The target was the thiosulfate oxidation carrier protein SoxY from an unclassified Bradyrhizobium.

Target sequence: MDLVKQLTGKTPTASDRLHLVMPRSFPNGYTVPLTLAIDSPMTEADHVRHVSVLAPRNPLIEVATFHFLPQRSEPRVSTRIRLAEPQYVLAMAEMNDGTLLMTETWVEVATNGCK

Starting nanobody, numbered sequentially along the chain: QVQLQESGGGLVQAGGSLTLSCAVSGLTSSINAMGWFRQAPGKEREFVAAIRLEFGILYYTDSVKGRFTISRDNAKNTVFLQMNSLKPEDTAVYYCAALVRREDTSVRDPDDYNYWGQGTQVTVSS

Computed backbone of the complex, before any changes:
């Protein structure tokens, strides 16, 4: 199932410009650390508009969306998210030219964590 | 168990195009990713392109970005590699591979793939 194509109408290609950093393993799924960074100068000509975090094994797949403004925002976020079970976590960045950047990372968490 | 059969290789002049096909049979519902790899004589097998099936995410090695396109036809259990603007350095045996095992895998790593086709020769003359 091509979930991203269904959500956005676009076929995603993985990109080294989008960095999703999470621990490989975390003792529970309640507050898993996450850092996002996008390689962009954040000018009007080259900036990230928003980044979404998807957790396909969560009850609500779209976990968070972060919005950025050129020349005002740093293209970096640190936060914590909830993961229902071990899964690939996906980051999806829309650039100012409409380009969709994506990356994924595997995160191991205990499966009893989302009640 | 998964079986893979490549087709579509051949001899083509530089700048030309070929479409490779990979027919997939057996326990296809267990497949988490499909990849294309290539091996030139005397070299290690190298990653070309892959699709992670759960999200439809496409991966390409840098040297083929913009020239090659991986795609699939779920109705026919077939994965394709459209190769455009071919160069002599693209000459290799091309392998289709299926990744079915454990989570925490890399689509770029041939050691993570469980099933392999026998390969199809692509030769690009200058």
């Amino acid at each position: 199932m091509d979930l991203v194509k269904q959500l956005t109408g676009k076929t995603p290609t993985a990109s080294d410009r989008l960095h999703l950093v999470m621990p490989r393993s975390f003792p529970n799924g309640y507050t898993v650390p996450l850092t996002l960074a996008i390689d962009s100068p954040m000018t009007e000509a080259d900036h990230v508009r928003h980044v979404s975090v998807l957790a396909p094994r969560n009850p609500l797949i779209e976990v968070a969306t972060f919005h950025f403004l050129p020349q005002r925002s740093e293209p970096r976020v640190s936060t914590r998210i909830r993961l229902a079970e071990p899964q690939y976590v996906l980051a999806m960045a829309e650039m100012n030219d409409g380009t969709l950047l994506m990356t994924e990372t595997w995160v191991e968490v205990a499966t009893n964590g989302c009640k | 168990q998964v079986q893979l059969q490549e087709s579509g290789g051949g001899l083509v002049q530089a700048g030309g195009s070929l479409t490779l096909s990979c027919a997939v049979s057996g326990l296809t519902s267990s497949i988490n990713a499909m990849g294309w790899f290539r091996q030139a004589p005397g070299k290690e097998r190298e990653f070309v392109a892959a699709i992670r099936l759960e999200f439809g995410i496409l991966y390409y090695t840098d040297s083929v970005k913009g020239r090659f396109t991986i795609s699939r036809d779920n109705a026919k259990n077939t994965v394709f590699l459209q190769m455009n603007s071919l160069k002599p350095e693209d000459t290799a045996v091309y392998y289709c591979a299926a990744l079915v095992r454990r989570e925490d895998t890399s689509v770029r790593d041939p050691d993570d793939y469980n099933y392999w086709g026998q390969g199809t020769q692509v030769t690009v003359s200058s």

All structures and effects on binding described here were computed, and none was measured.

## Step 1

G56I/I57Y was strongly disfavored by the calculation. In the binder's CDR2, Gly56 had grazed target Asp2, Thr11 and Pro12, and Ile57 had rested against target Ala14. The variant could not be placed reliably, so neither enlarged side chain could be singled out.

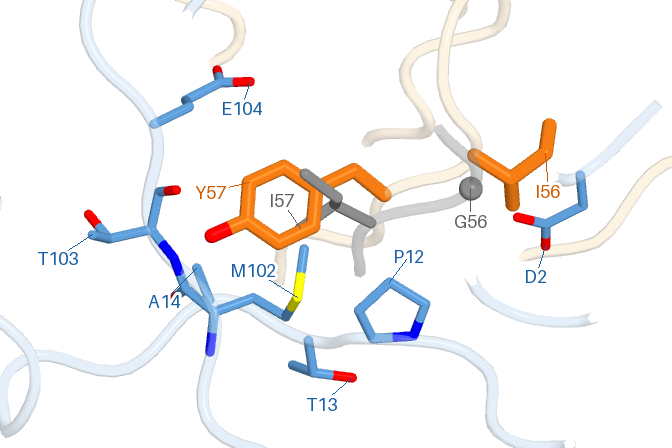
G56I/I57Y near target Asp2, Pro12, Ala14 and Glu104, with old side chains in gray, new ones in orange and target residues in blue. In every panel, a dashed line is a polar contact in that particular model; the text goes by what most predictions agree on, which may be fewer bonds.

## Step 2

I57Y/D104Y was predicted to bind far worse than the starting design, again without a dependable pose. The second swap removed the salt bridge from CDR3 Asp104 to target Arg24, from a residue that also touched target Tyr88 and Trp106. Tyr57, common to both steps, may have been too bulky, but it was not tested alone.

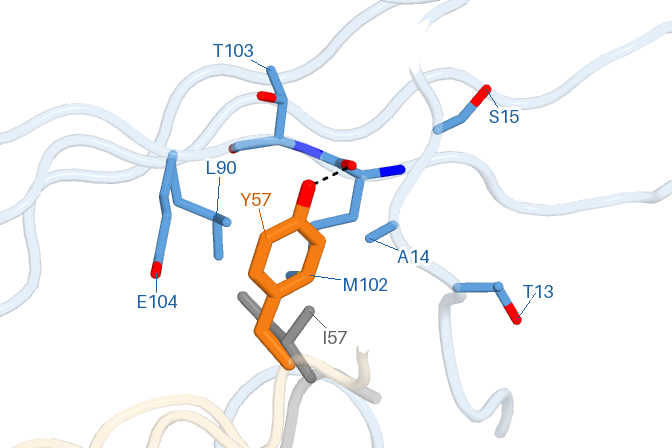
I57Y beside target Ala14, Met102 and Glu104.

## Step 3

L53W/L58F underperformed badly in silico and yielded no credible complex. Binder Leu53 had only brushed target Met1 and Asp2, whereas Leu58 lay against target Thr11 and formed backbone hydrogen bonds with Pro12 and Ala14. Either aromatic ring might have disturbed this close approach of CDR2.

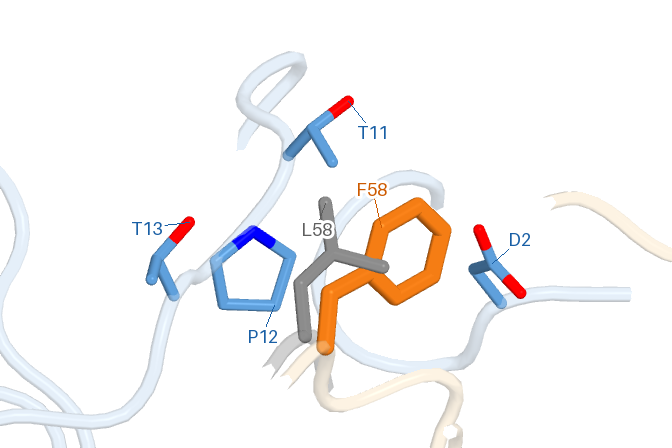
L58F with target Asp2, Thr11, Pro12 and Thr13.

## Step 4

F55M left the modelled interaction essentially unchanged and was not kept. Binder Phe55 had packed against target Leu3, Pro56 and Leu90. Methionine retained Leu3 and Pro56, exchanged Leu90 for Leu54 and added a backbone hydrogen bond to target Met1. A flexible nonpolar chain apparently served this hydrophobic patch about as well as the ring.

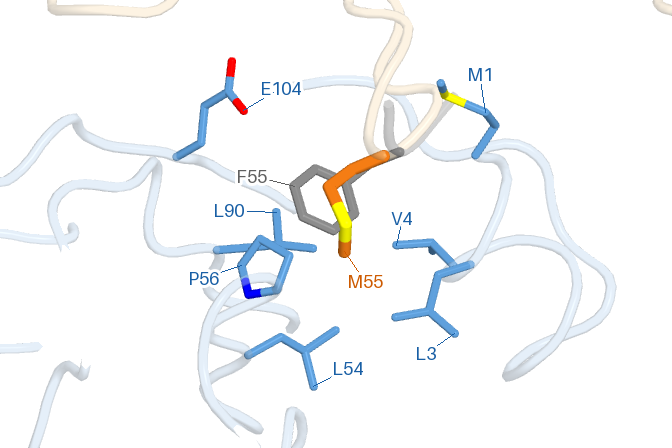
F55M among target Met1, Leu3, Leu54, Pro56 and Leu90.

## Step 5

I57M/R101G was predicted to bind better and became the best design so far. Where binder Ile57 had reached only target Ala14, the longer, unbranched methionine also lay along Pro12, Thr13 and the strand from Met102 to Glu104. Binder Arg52 gained a hydrogen bond to target Tyr88, while Thr105 lost one. CDR3 position 101 made no lasting contact before or after, so the wider packing was the likelier cause, although the swaps were not separated.

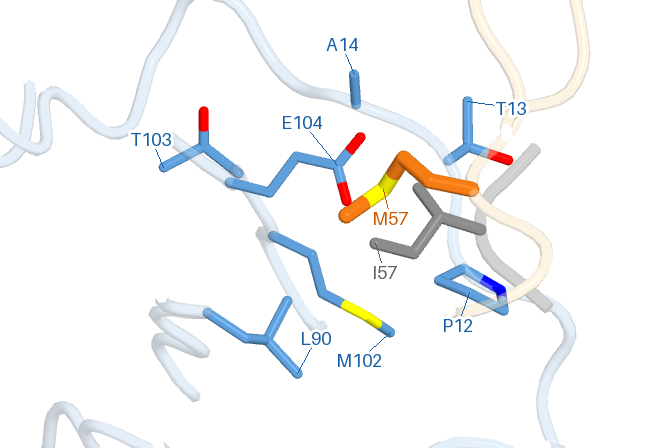
I57M with target Pro12 to Ala14 and Met102 to Glu104.

## Step 6

With L58W, the modelled interaction became much weaker. Tryptophan kept the backbone hydrogen bonds of binder Leu58 but packed against target Thr11 and Pro12 rather than Thr11 and Thr13. Binder Met57 lost Pro12 and Thr13, and Phe55 lost target Pro56, suggesting that the large ring displaced its CDR2 neighbors.

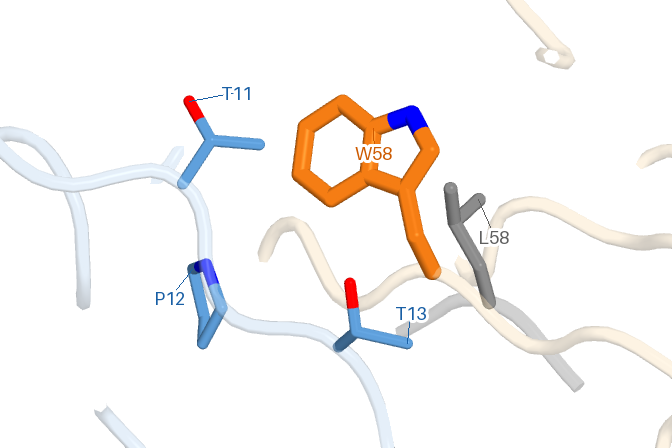
L58W against target Thr11, Pro12 and Thr13.

## Step 7

R52I/M57Y was computed to be highly unfavorable, and no reliable pose emerged. Isoleucine could supply neither the salt bridge from binder Arg52 to target Glu104 nor its hydrogen bond to Tyr88. Tyrosine meanwhile replaced the extensively packed Met57 with a rigid ring. Either change could have accounted for the loss.

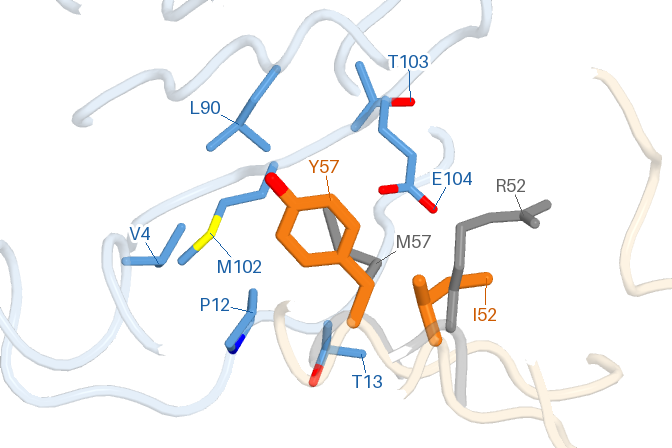
R52I/M57Y laid onto the earlier design's pose, near target Pro12, Met102 and Glu104.

## Step 8

E103G/S106R outperformed the best design so far in silico and replaced it. CDR3 Glu103 had formed a salt bridge with target Arg57 and leaned on Trp106; glycine instead made a backbone hydrogen bond to target Tyr88. Binder Ser106 had no persistent partner, and the new arginine sat near the like charge of target Arg24. Added backbone freedom may have helped, but the contacts did not clearly explain the gain.

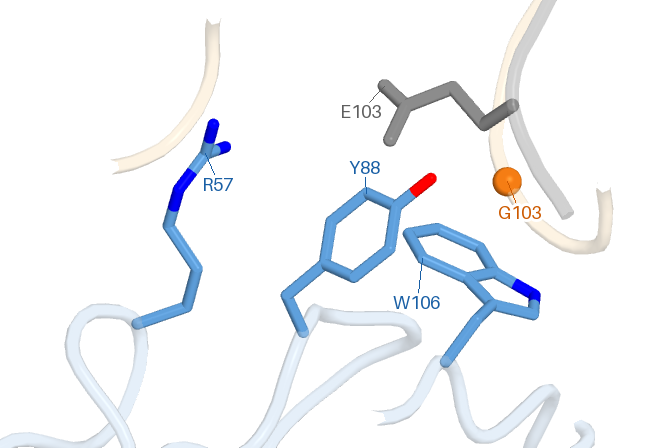
E103G with target Arg57, Tyr88 and Trp106.

## Step 9

L58A/R108D was computed to be roughly neutral and was not carried forward. Alanine gave up the packing of binder Leu58 on target Thr11 and Thr13 but preserved the backbone bonds to Pro12 and Ala14. CDR3 Arg108 had only skimmed target Asp16, and aspartate found no regular partner. Position 58 thus seemed to contribute mainly through its backbone.

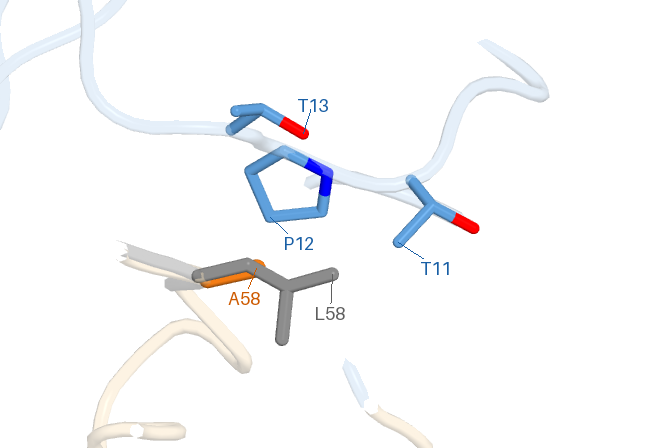
L58A beside target Thr11, Pro12 and Thr13.

## Step 10

The calculation heavily disfavored F55D/L58D and gave no trustworthy placement. In the best design so far, binder Phe55 packed against target Val4, Pro56, Tyr88, Leu90 and Glu104. A carboxylate would be poorly solvated on that largely nonpolar surface and repelled by Glu104, though the charge introduced at Leu58 may also have contributed.

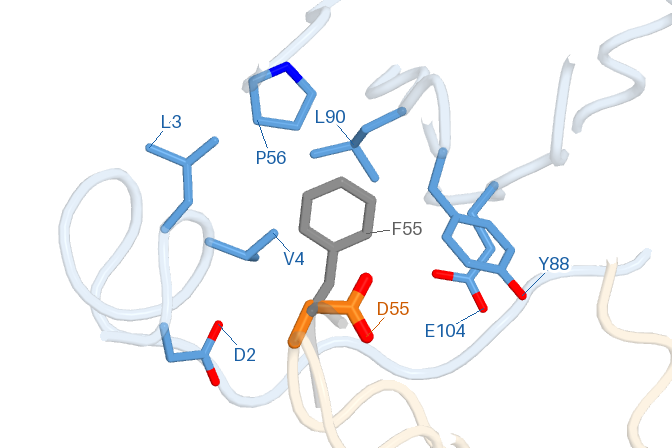
F55D laid onto the earlier design's pose, among target Val4, Pro56, Tyr88, Leu90 and Glu104.

## Step 11

T105W was predicted to bind much worse. CDR3 Thr105 had made only glancing contact with target Tyr88, whereas tryptophan packed against it. This apparent gain in contact did not explain the result.

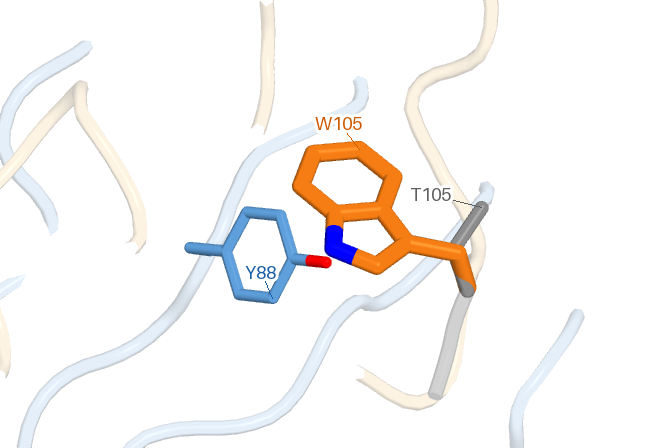
T105W next to target Tyr88.

## Step 12

E54D weakened the modelled interaction sharply. CDR2 Glu54 had formed a salt bridge with target Arg57 and packed against Tyr88; aspartate, one methylene shorter, merely grazed target Met1. Binder Arg52 also lost its salt bridge to target Glu104, and Phe55 and Met57 each lost some packing. Since the charge was unchanged, insufficient reach was the probable cause.

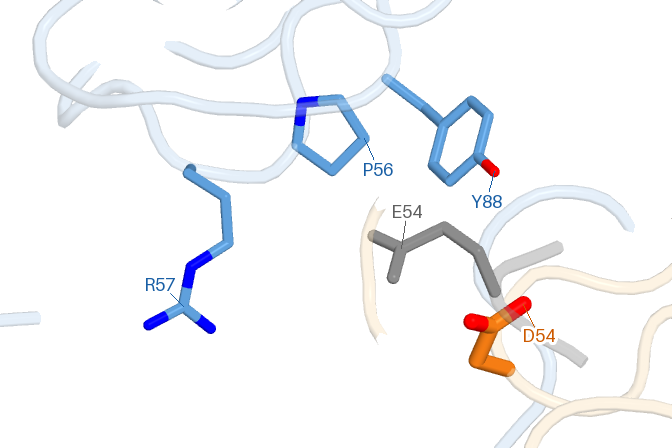
E54D with target Pro56, Arg57 and Tyr88.

## Step 13

F55Y/L58G fell far short of the best design so far in silico. Binder Tyr55 gained a hydrogen bond to target Glu104 and kept Leu90, but left Val4, Pro56 and Tyr88. Gly58 held the backbone bonds without side-chain packing, and binder Glu54 and Met57 also lost contacts. The hydroxyl may have drawn the ring away from its patch, or glycine may have loosened the loop.

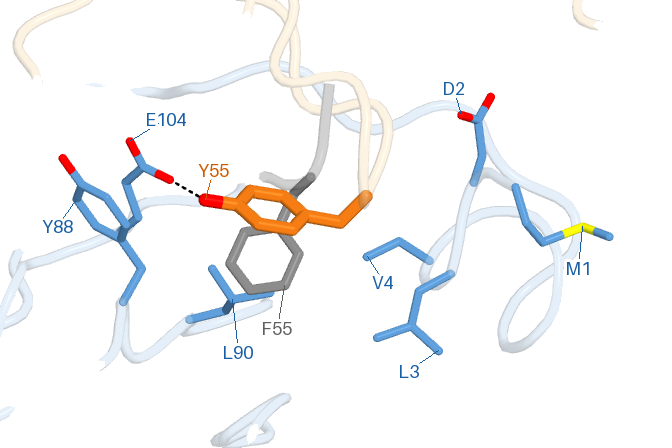
F55Y among target Val4, Tyr88, Leu90 and Glu104.

## Step 14

E54Y was favored by the calculation and gave a new best design so far. Binder Tyr54 gave up the salt bridge to target Arg57 but packed against Pro56 as well as Tyr88. Aromatic rings stack well on proline and on one another. Together with E54D, this suggested that reaching that surface mattered more than carrying a negative charge.

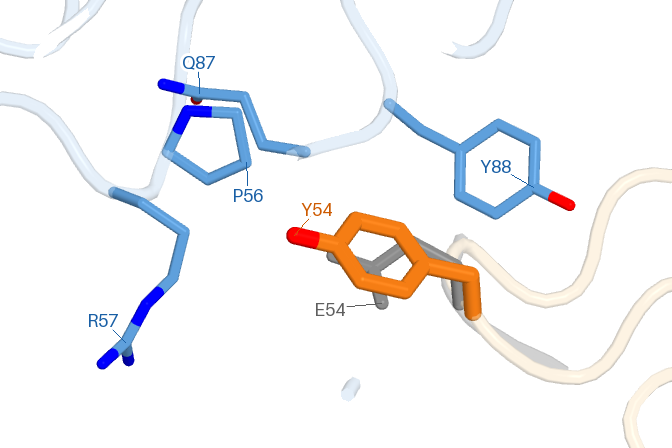
E54Y with target Pro56, Arg57, Gln87 and Tyr88.

## Step 15

M57I/G103E, which restored two starting residues, was predicted to bind far worse. Binder Ile57 kept target Pro12, Ala14 and Glu104 but lost Thr13, Met102 and Thr103. Glu103 retained the backbone bond to target Tyr88 and added packing on Tyr88 and Trp106, while CDR1 Asn32 lost its hydrogen bond to Tyr88. The reduced coverage at position 57 was a plausible, though not isolated, cause.

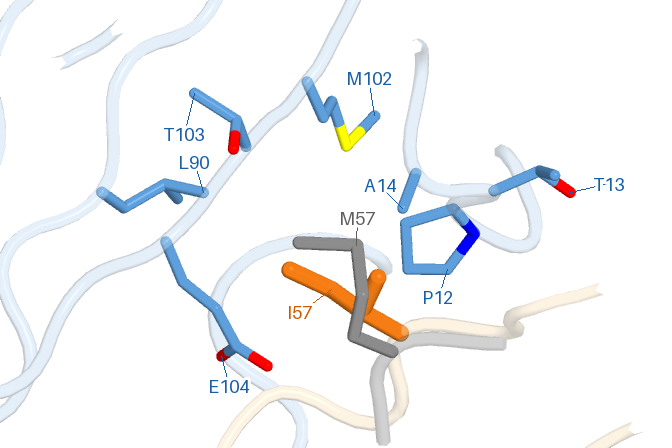
M57I with target Pro12 to Ala14 and Met102 to Glu104.

## Step 16

G56Y made little computed difference and was set aside. Binder Gly56 had lightly touched target Met1, Thr11 and Pro12, and tyrosine packed against Asp2 instead. The position evidently had room for a ring but gained nothing clear from it.

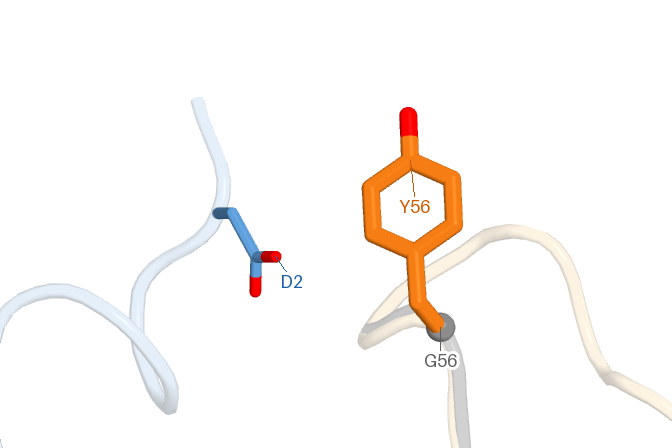
G56Y beside target Asp2.

## Step 17

F55H/R108H was computed to be very unfavorable, with no convincing bound arrangement. It put a smaller, polar ring in place of binder Phe55 and removed the salt bridge that Arg108 by then made with target Asp16. Because a swap at 108 had been tolerated in step 9, poorer hydrophobic packing at 55 seemed the likelier reason.

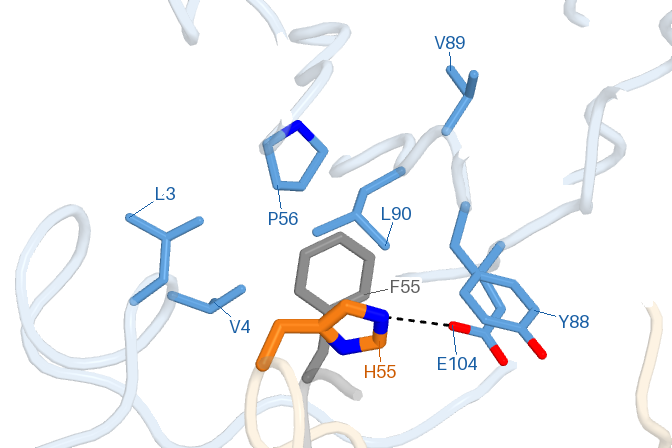
F55H among target Val4, Pro56, Tyr88, Leu90 and Glu104.

## Step 18

G103D performed about the same in silico and was not adopted. Binder Asp103 kept the backbone bond to target Tyr88 and added packing on Trp106. Binder Lys65 gained a salt bridge to target Asp16, while Asn32 lost its bond to Tyr88. Glycine was therefore not essential here, which pointed further toward position 57 in step 15.

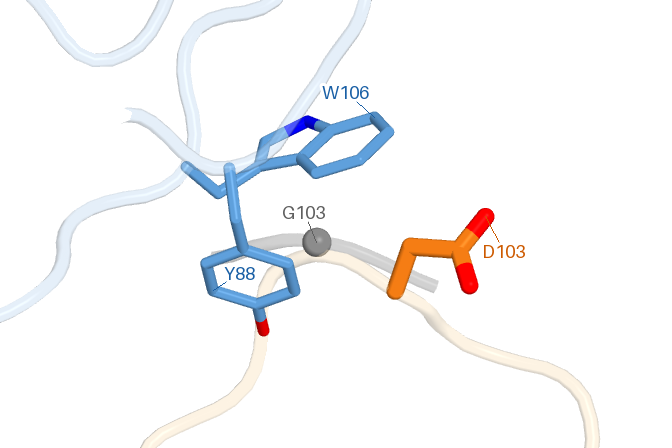
G103D with target Tyr88 and Trp106.

## Final design

The best design overall came from step 14 and carried E54Y/I57M/R101G/E103G/S106R. It was predicted to bind far better than the starting design, with a confidently modelled interface.

Final sequence: QVQLQESGGGLVQAGGSLTLSCAVSGLTSSINAMGWFRQAPGKEREFVAAIRLYFGMLYYTDSVKGRFTISRDNAKNTVFLQMNSLKPEDTAVYYCAALVGRGDTRVRDPDDYNYWGQGTQVTVSS

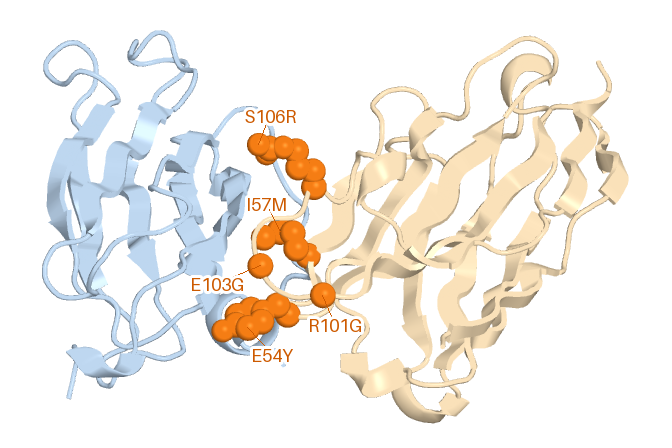
The whole final complex, with the target in pale blue, the binder in pale orange and the side chains that differ from the start as orange spheres.

The predictions favored an interface carried largely by CDR2. They preferred an aromatic at binder position 54 against target Pro56 and Tyr88, a nonpolar phenylalanine or methionine at 55, and a long, flexible methionine at 57 spanning target Pro12 to Ala14 and Met102 to Glu104. Position 58 paired with the target backbone and accepted leucine or alanine.

Around this core, the favored design kept binder Arg52 and Tyr59 bonded to target Glu104, and Asp104 paired with target Arg24. Target Tyr88 was a hub for hydrogen bonds from binder Asn32, Arg52 and the backbone at 103, where glycine or aspartate served equally.

The predictions argued against aspartate at binder position 54 and tryptophan at 58 or 105, each tested alone. Tyrosine at 57, polar side chains at 55 and the loss of Arg52 or Asp104 also appeared best avoided, although these were tested only in combination with other swaps.